# Editing an antibody against a thioesterase domain-containing protein

The target is a thioesterase domain-containing protein: MESDRNAAERMFEADDASRRLGMELLEAGDGAARVRMTVAGDMVNGHGIAHGGFVFTLADTAFACACNSHGPVTVAAGADITFVTSAKEGDELTAVATERTRFGRSGVYDVTVLRGDEVVAEFRGRSRTIQRTTEG

The starting antibody Fv, with each chain numbered sequentially: VH: EVQLVQSGAEVKKPGSSVKVSCKASGYDLSKFFQSWVRQAPGQGLEWMGEILPFNGGEYYAQKFQGRVTITADESTSTAYMELSSLRSEDTAVYYCARGNWDDFNPTYWGQGTLVTVSS VL: NFMLTQPHSVSESPGKTVTISCTRSSGKSYFLTVQWYQQRPGSAPTTVIYRGDKKPSGVPDRFSGSIDSSSNSASLTISGLKTEDEADYYCQSYILSSRQWVFGGGTKLTVL

Modelled complex:
């Protein structure tokens, strides 16, 4: 049961911020992750459009799960996002993170946020592994 | 209404290239992944690759890496698949498809383009 | 990477029910989602099931899909079988870590 969960799944289970936003981790492994969230009424502005910060947070959670899916504790070193399509209350969004490359303690990950198969946002994260290596 | 209309059938010689077009209507091509799938006679479906036209991101099946190029022209709402160094084994119907790898929407398929490679 | 395995053929009489399986070959993944495509001879595929168990508009109620993640499998069930259901059926999923689509080998359904 607990032994069947990888490090990213365990990290997400303890992530109160993401879970309080209603995020659901669908899968994580091998430098990839898929996280789902429905846009709630408290995430939108007066025109019913989701604040970009919530879309960013969804992408960031998927990025975190992807880079931590290898096991070592890994944090964000930087990120950028481009908003392609507005999201509205009730939209079901899925963030899909994939690893572009790793080098040393660093990694680069792309995240696409989707509503159905329509792109809502494109995100790139740079990761840094901070867990100390026990052996050379 | 989502429609994908492909260019007509082609006959090619081994060693040449083919470029199949896929005109999209009923949606903004730039915001959706556009995939290409082929089917050899009597065989199953085989994914070749995809593009996201918004940023030009391309992903190819390893089997076709180096021989396939997928492009899009947003101004004409048209996607293209070019396959080079053709062999007789490349004889197939080539489909364009709009689908997502999250599968919230059903995949939409073009009508198919038969490419025949013969000497 | 993984493969999807389907039976090569199935047959059944009109009015009966068939189930077509789609089994993922590689090590455990807890998430499995599939689309199912119907392809009649000479025609492009059309989607009959997406997201494992959802039907596009216009697909008859007698088509249904299911996912059994514990067995790494998906199923397409067609009840009240009609002769027009005779076609090839493909399941499709994707490999997230490499962003690739994967198809099952296809199942020829014969209605006798």
């Amino acid at each position: 049961m607990e032994s069947d969960r990888n490090a990213a799944e365990r990290m997400f289970e303890a992530d109160d911020a993401s879970r309080r936003l209603g995020m659901e981790l669908l899968e994580a492994g091998d430098g990839a992750a898929r996280v789902r969230m429905t846009v709630a009424g408290d995430m939108v502005n007066g025109h019913g459009i989701a604040h970009g910060g919530f879309v960013f947070t969804l992408a960031d959670t998927a990025f975190a799960c992807a880079c931590n899916s290898h096991g070592p504790v890994t944090v964000a070193a930087g990120a950028d996002i481009t908003f392609v399509t507005s999201a509205k209350e009730g939209d079901e969004l899925t963030a899909v993170a994939t690893e572009r490359t790793r080098f040393g303690r660093s990694g680069v990950y792309d995240v696409t946020v989707l509503r159905g198969d329509e792109v809502v946002a494109e995100f790139r994260g740079r990761s840094r592994t901070i867990q100390r290596t026990t052996e050379g | 209404e989502v429609q994908l209309v492909q260019s007509g059938a082609e006959v090619k010689k081994p060693g040449s290239s083919v470029k199949v077009s896929c005109k999209a209507s009923g949606y903004d091509l730039s915001k959706f992944f556009q995939s290409w799938v082929r089917q050899a006679p009597g065989q199953g479906l085989e994914w070749m690759g995809e593009i996201l036209p918004f940023n030009g991101g391309e992903y190819y099946a390893q089997k076709f890496q180096g021989r396939v190029t997928i492009t899009a022209d947003e101004s004409t709402s048209t996607a293209y698949m070019e396959l080079s160094s053709l062999r007789s084994e490349d004889t197939a119907v080539y489909y364009c498809a709009r689908g997502n790898w999250d599968d919230f929407n059903p995949t939409y398929w073009g009508q198919g383009t038969l490419v025949t490679v013969s000497s | 990477n993984f493969m999807l395995t389907q039976p090569h053929s199935v047959s059944e009489s009109p009015g009966k029910t068939v189930t077509i399986s789609c089994t993922r070959s590689s090590g455990k993944s807890y998430f499995l989602t599939v689309q199912w495509y119907q392809q009649r001879p000479g025609s492009a595929p059309t989607t009959v099931i997406y997201r494992g168990d959802k039907k596009p508009s216009g697909v008859p109620d007698r088509f249904s899909g299911s996912i059994d993640s514990s067995s790494n499998s998906a199923s397409l069930t067609i009840s009240g079988l009609k002769t027009e259901d005779e076609a090839d059926y493909y399941c499709q999923s994707y490999i997230l870590s490499s962003r690739q689509w994967v198809f099952g080998g296809g199942t020829k359904l014969t209605v006798l």

All structures and outcomes here are computed rather than measured, with each effect judged by comparing predicted interfaces.

## Round 1: heavy-chain L52F

Heavy-chain L52, in CDR-H2, rests against target V119 and E122. The L52F variant is predicted to bind far less tightly than the starting design, which remains the incumbent. No reliable pose emerges, but one possibility is that the rigid ring is too large for the space leucine fills.

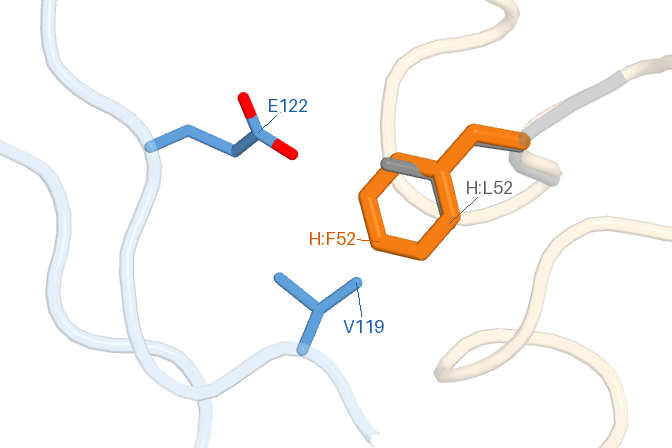
Heavy-chain L52F beside target V119 and E122, with the old side chain gray, the new one orange and target residues blue. Only one of the repeated predictions is pictured each time, with dashes for its possible hydrogen bonds; some don't hold up in repeat predictions, and the text doesn't count them.

## Round 2: heavy-chain F104P

In CDR-H3, heavy-chain F104 lies against target R36, E92 and G116. F104P yields a binder expected to grip far less firmly than the incumbent. Its placement is uncertain. Proline removes the aromatic surface and constrains the backbone, and either could unsettle the loop.

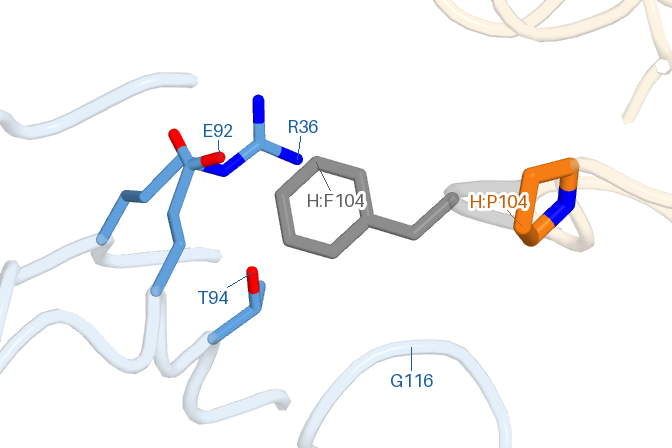
Heavy-chain F104P on the earlier pose, near target R36, E92 and G116.

## Round 3: light-chain R51Y

Light-chain R51, in CDR-L2, forms a salt bridge with target E92 while sitting near the like charge of target R36. Set against the incumbent, R51Y shows greatly inferior predicted binding, with no dependable pose. Losing the salt bridge may cost more than easing the repulsion gains, or tyrosine may simply fit poorly.

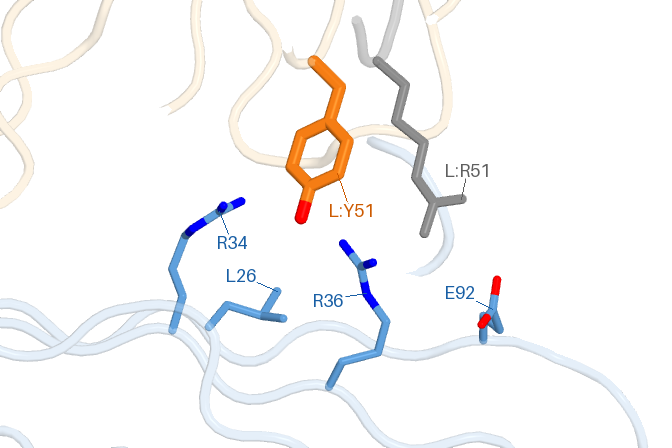
Light-chain R51Y with target L26, R34, R36 and E92.

## Round 4: heavy-chain F32Y+E58T

Heavy-chain F32, in CDR-H1, leans on target D117 and E118, while heavy-chain E58, in CDR-H2, has no lasting target contact. The prediction for F32Y+E58T is improved binding, and this variant becomes the incumbent.

Heavy-chain Y32 keeps the same partners, and T58 also stays clear of the target. Elsewhere, heavy-chain N100 gains a hydrogen bond to the backbone of target D117, and heavy-chain N105 packs against that residue. Tyrosine's hydroxyl may suit this polar patch, or removing a negative charge may help against an acidic target. Neither change can be credited alone.

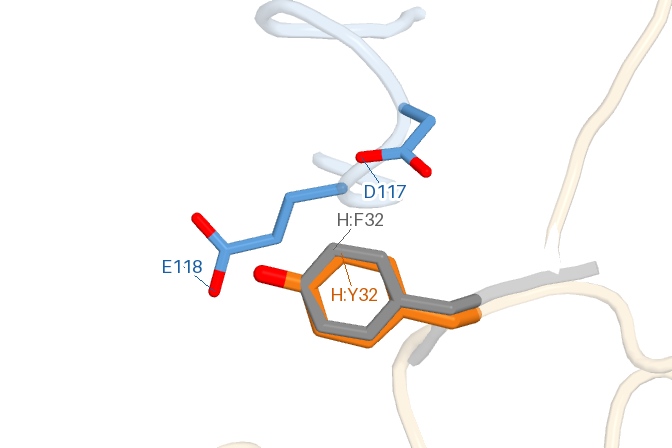
Heavy-chain F32Y beside target D117 and E118.

## Round 5: light-chain Y30T

Light-chain Y30, in CDR-L1, only grazes target E27, A28 and G29. The Y30T variant is predicted to bind more tightly than the incumbent and replaces it.

The threonine makes no persistent target contact, though heavy-chain F104 picks up packing against target R36, as seen in the starting design. Shedding a bulky ring at the rim may let the antibody settle better, but the contacts offer no direct explanation.

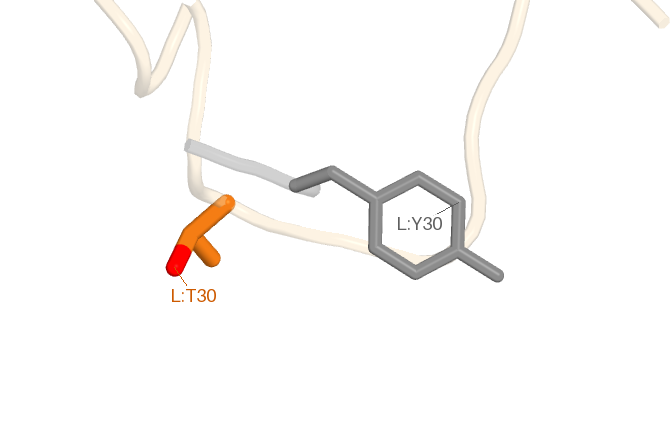
Light-chain Y30T, with no target residue close enough to draw.

## Round 6: heavy-chain R98S

Heavy-chain R98, in CDR-H3, forms a salt bridge with target D117. R98S gives a binder with a far weaker modelled grip than the incumbent and no well-defined pose. Short, neutral serine cannot replace that charge pair, which probably helps anchor the antibody.

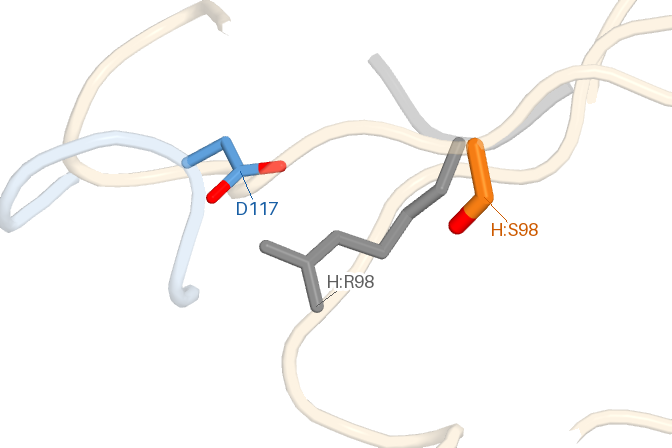
Heavy-chain R98S on the earlier pose, beside target D117.

## Round 7: heavy-chain K31T + light-chain T30F

Heavy-chain K31, in CDR-H1, shares a backbone-to-backbone hydrogen bond with target V119. Light-chain T30 has no regular target partner. Compared with the incumbent, the K31T+T30F variant is computed to be a far inferior binder.

Heavy-chain T31 keeps the backbone bond, packs against target V84 and E118, and hydrogen-bonds to the latter. Light-chain F30 finds no stable contact, and neighboring F31 loses its packing on target R34. The added contacts do not explain the result, and this round cannot separate the changes.

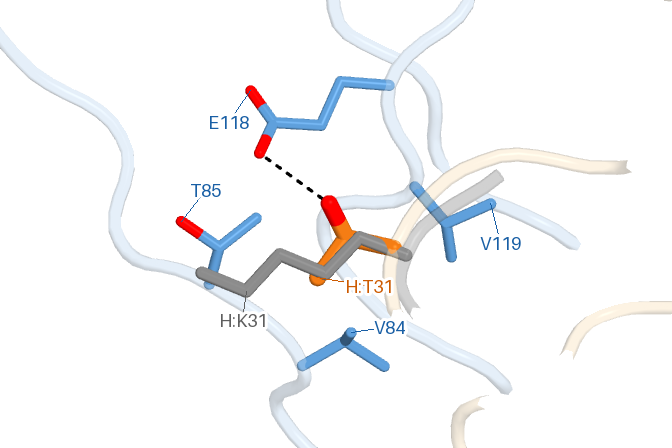
Heavy-chain K31T with target V84, T85, E118 and V119.

## Round 8: heavy-chain W101L+T107D

In CDR-H3, heavy-chain W101 covers target V96 and T112 and makes a backbone hydrogen bond to target R34. Heavy-chain T107 has no consistent target contact. Modelling W101L+T107D gives severely impaired binding, with no trustworthy pose. Leucine may underfill the tryptophan's space, or the aspartate may disturb the loop.

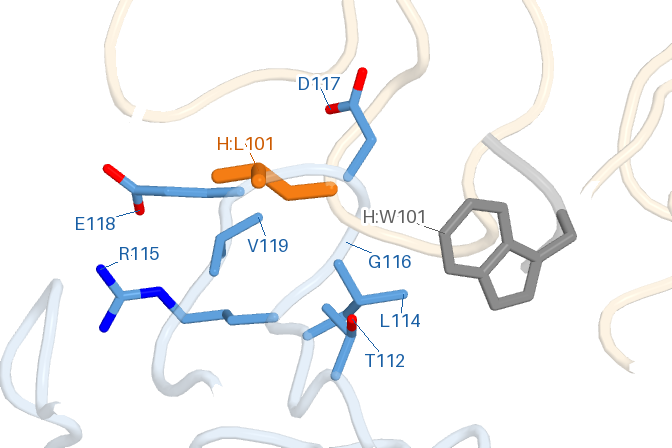
Heavy-chain W101L on the earlier pose, near target T112 and L114 through V119.

## Round 9: heavy-chain F33R + light-chain R51Q

Heavy-chain F33, in CDR-H1, sits on target T112 and V119. Light-chain R51 remains near target R36, though the incumbent lacks its earlier salt bridge. The F33R+R51Q variant is predicted to bind far less tightly.

The complex has no clear arrangement. Burying arginine against a largely nonpolar patch could be costly, but round 3 suggests that losing light-chain R51 may also matter.

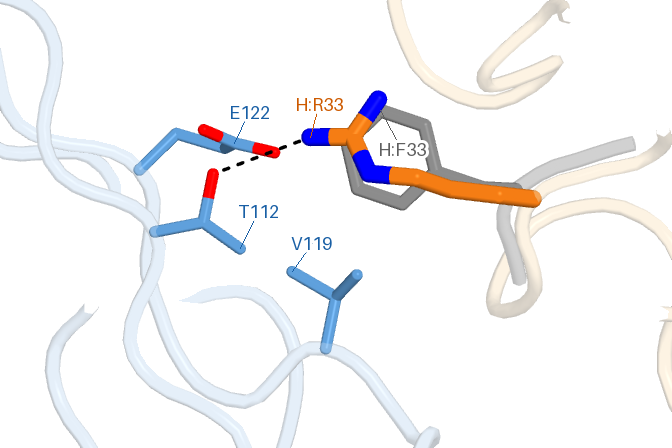
Heavy-chain F33R with target T112, V119 and E122.

## Round 10: light-chain L96F

Light-chain L96, in CDR-L3, nestles among target E27, A32, A33, R34 and V96. L96F yields a binder expected to hold the target far less firmly than the incumbent.

The ring loses target A32 and A33 while keeping the other partners. Light-chain R99 gains hydrogen bonds to target T98 and the backbone of target V96, but light-chain F31 loses target E27, and heavy-chain D102 loses target L114. Branched leucine probably fits this hollow better than a flat ring.

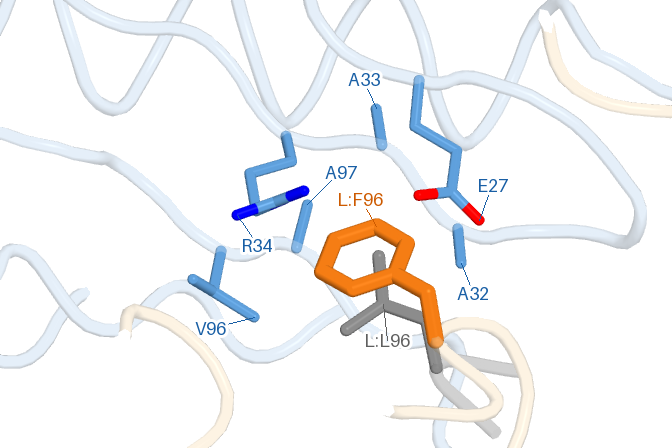
Light-chain L96F among target E27, A32, A33, R34 and V96.

## Round 11: light-chain T30F

Light-chain T30, which keeps no steady hold on the target, now changes alone. Set against the incumbent, T30F shows inferior predicted binding.

The ring packs against target E27, but heavy-chain N100 and D102 both lose target L114. Bulk at the rim may shift CDR-H3, consistent with round 5. The larger drop in round 7 suggests that heavy-chain K31T carries its own cost there.

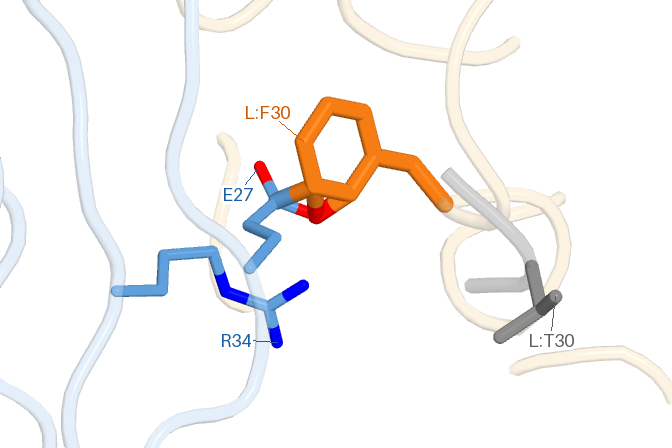
Light-chain T30F near target E27 and R34.

## Round 12: heavy-chain F104L + light-chain T30F

Heavy-chain F104 spans target R36, E92 and G116, while light-chain T30 has no lasting contact. The prediction for F104L+T30F is impaired binding.

Heavy-chain L104 reaches only target G116, and light-chain F30 just brushes target L26 and E27. Packing also disappears between heavy-chain N100 and target L114, light-chain F31 and target E27, and light-chain L96 and target V96. The decline broadly resembles that of T30F alone, so leucine's own cost is unclear.

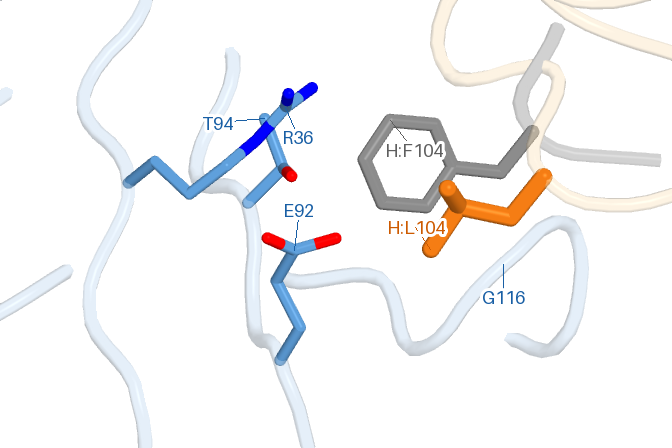
Heavy-chain F104L with target R36, E92, T94 and G116.

## Round 13: heavy-chain F54E

Heavy-chain F54, in CDR-H2, presses against target T82 and V84. The F54E variant is predicted to bind far less tightly than the incumbent and cannot be placed with confidence. Those methyl-bearing side chains probably suit a hydrophobic ring much better than a carboxylate, which prefers water.

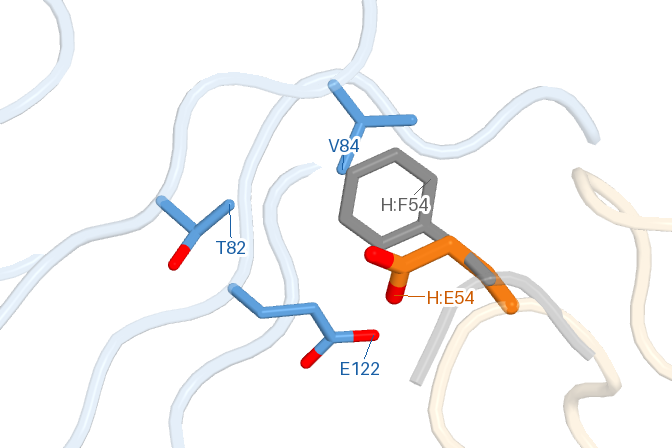
Heavy-chain F54E with target T82, V84 and E122.

## Round 14: heavy-chain Y32A+F104L

Heavy-chain Y32 lies against target D117 and E118, and heavy-chain F104 against target R36, E92 and G116. Y32A+F104L produces a binder with a far weaker computed grip than the incumbent.

Heavy-chain A32 has no stable contact, and L104 again reaches only target G116. Heavy-chain F33 and L52 lose target V119, and L52 also loses target E122. New contacts from heavy-chain F54, R98 and N100 to target E122, D117 and G116, respectively, appear not to compensate. Round 12's milder decline points toward the missing tyrosine ring, although Y32A is never tested alone.

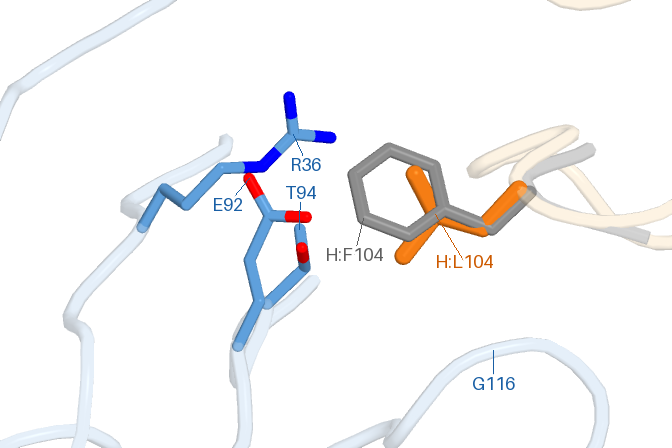
Heavy-chain F104L in the Y32A+F104L variant, near target R36, E92, T94 and G116.

## The final design: heavy-chain F32Y+E58T + light-chain Y30T

The best design carries the changes from rounds 4 and 5. It has a confidently modelled interface and is predicted to bind far better than the starting antibody.

Its sequence: VH: EVQLVQSGAEVKKPGSSVKVSCKASGYDLSKYFQSWVRQAPGQGLEWMGEILPFNGGTYYAQKFQGRVTITADESTSTAYMELSSLRSEDTAVYYCARGNWDDFNPTYWGQGTLVTVSS VL: NFMLTQPHSVSESPGKTVTISCTRSSGKSTFLTVQWYQQRPGSAPTTVIYRGDKKPSGVPDRFSGSIDSSSNSASLTISGLKTEDEADYYCQSYILSSRQWVFGGGTKLTVL

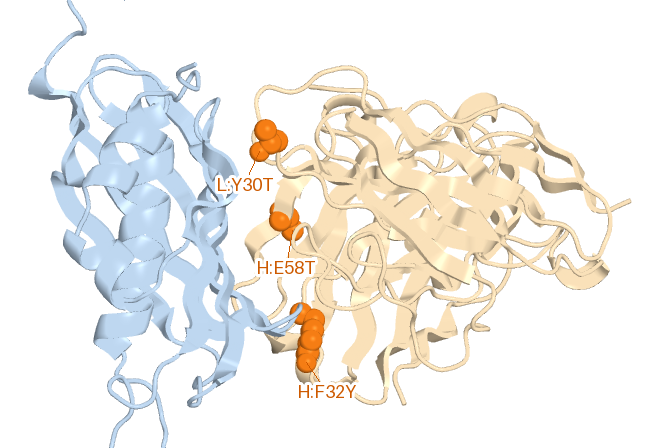
The final complex, with the target pale blue, the binder pale orange and the changed side chains as orange spheres.

## What this target wants from a binder

The predictions favor hydrophobic side chains of closely matched shape across the target's strands and adjoining loops. That means leucine rather than phenylalanine at heavy-chain 52 and light-chain 96, and phenylalanine at heavy-chain 54 and 104. Heavy-chain F33 and W101 also look worth keeping, though their evidence comes from paired changes.

Around target D117, the favored design combines a salt bridge from heavy-chain R98, hydrogen bonds from heavy-chain N100 and N105, and an aromatic ring at heavy-chain 32. Near target R36, it retains the salt-bridging heavy-chain D102, which is never varied, and arginine at light-chain 51 despite the like charge.

At light-chain 30, the predictions prefer small, polar threonine to either aromatic tried. They argue against proline at heavy-chain 104, against placing charge on nonpolar patches, and against adding bulk just to gain a contact at the rim.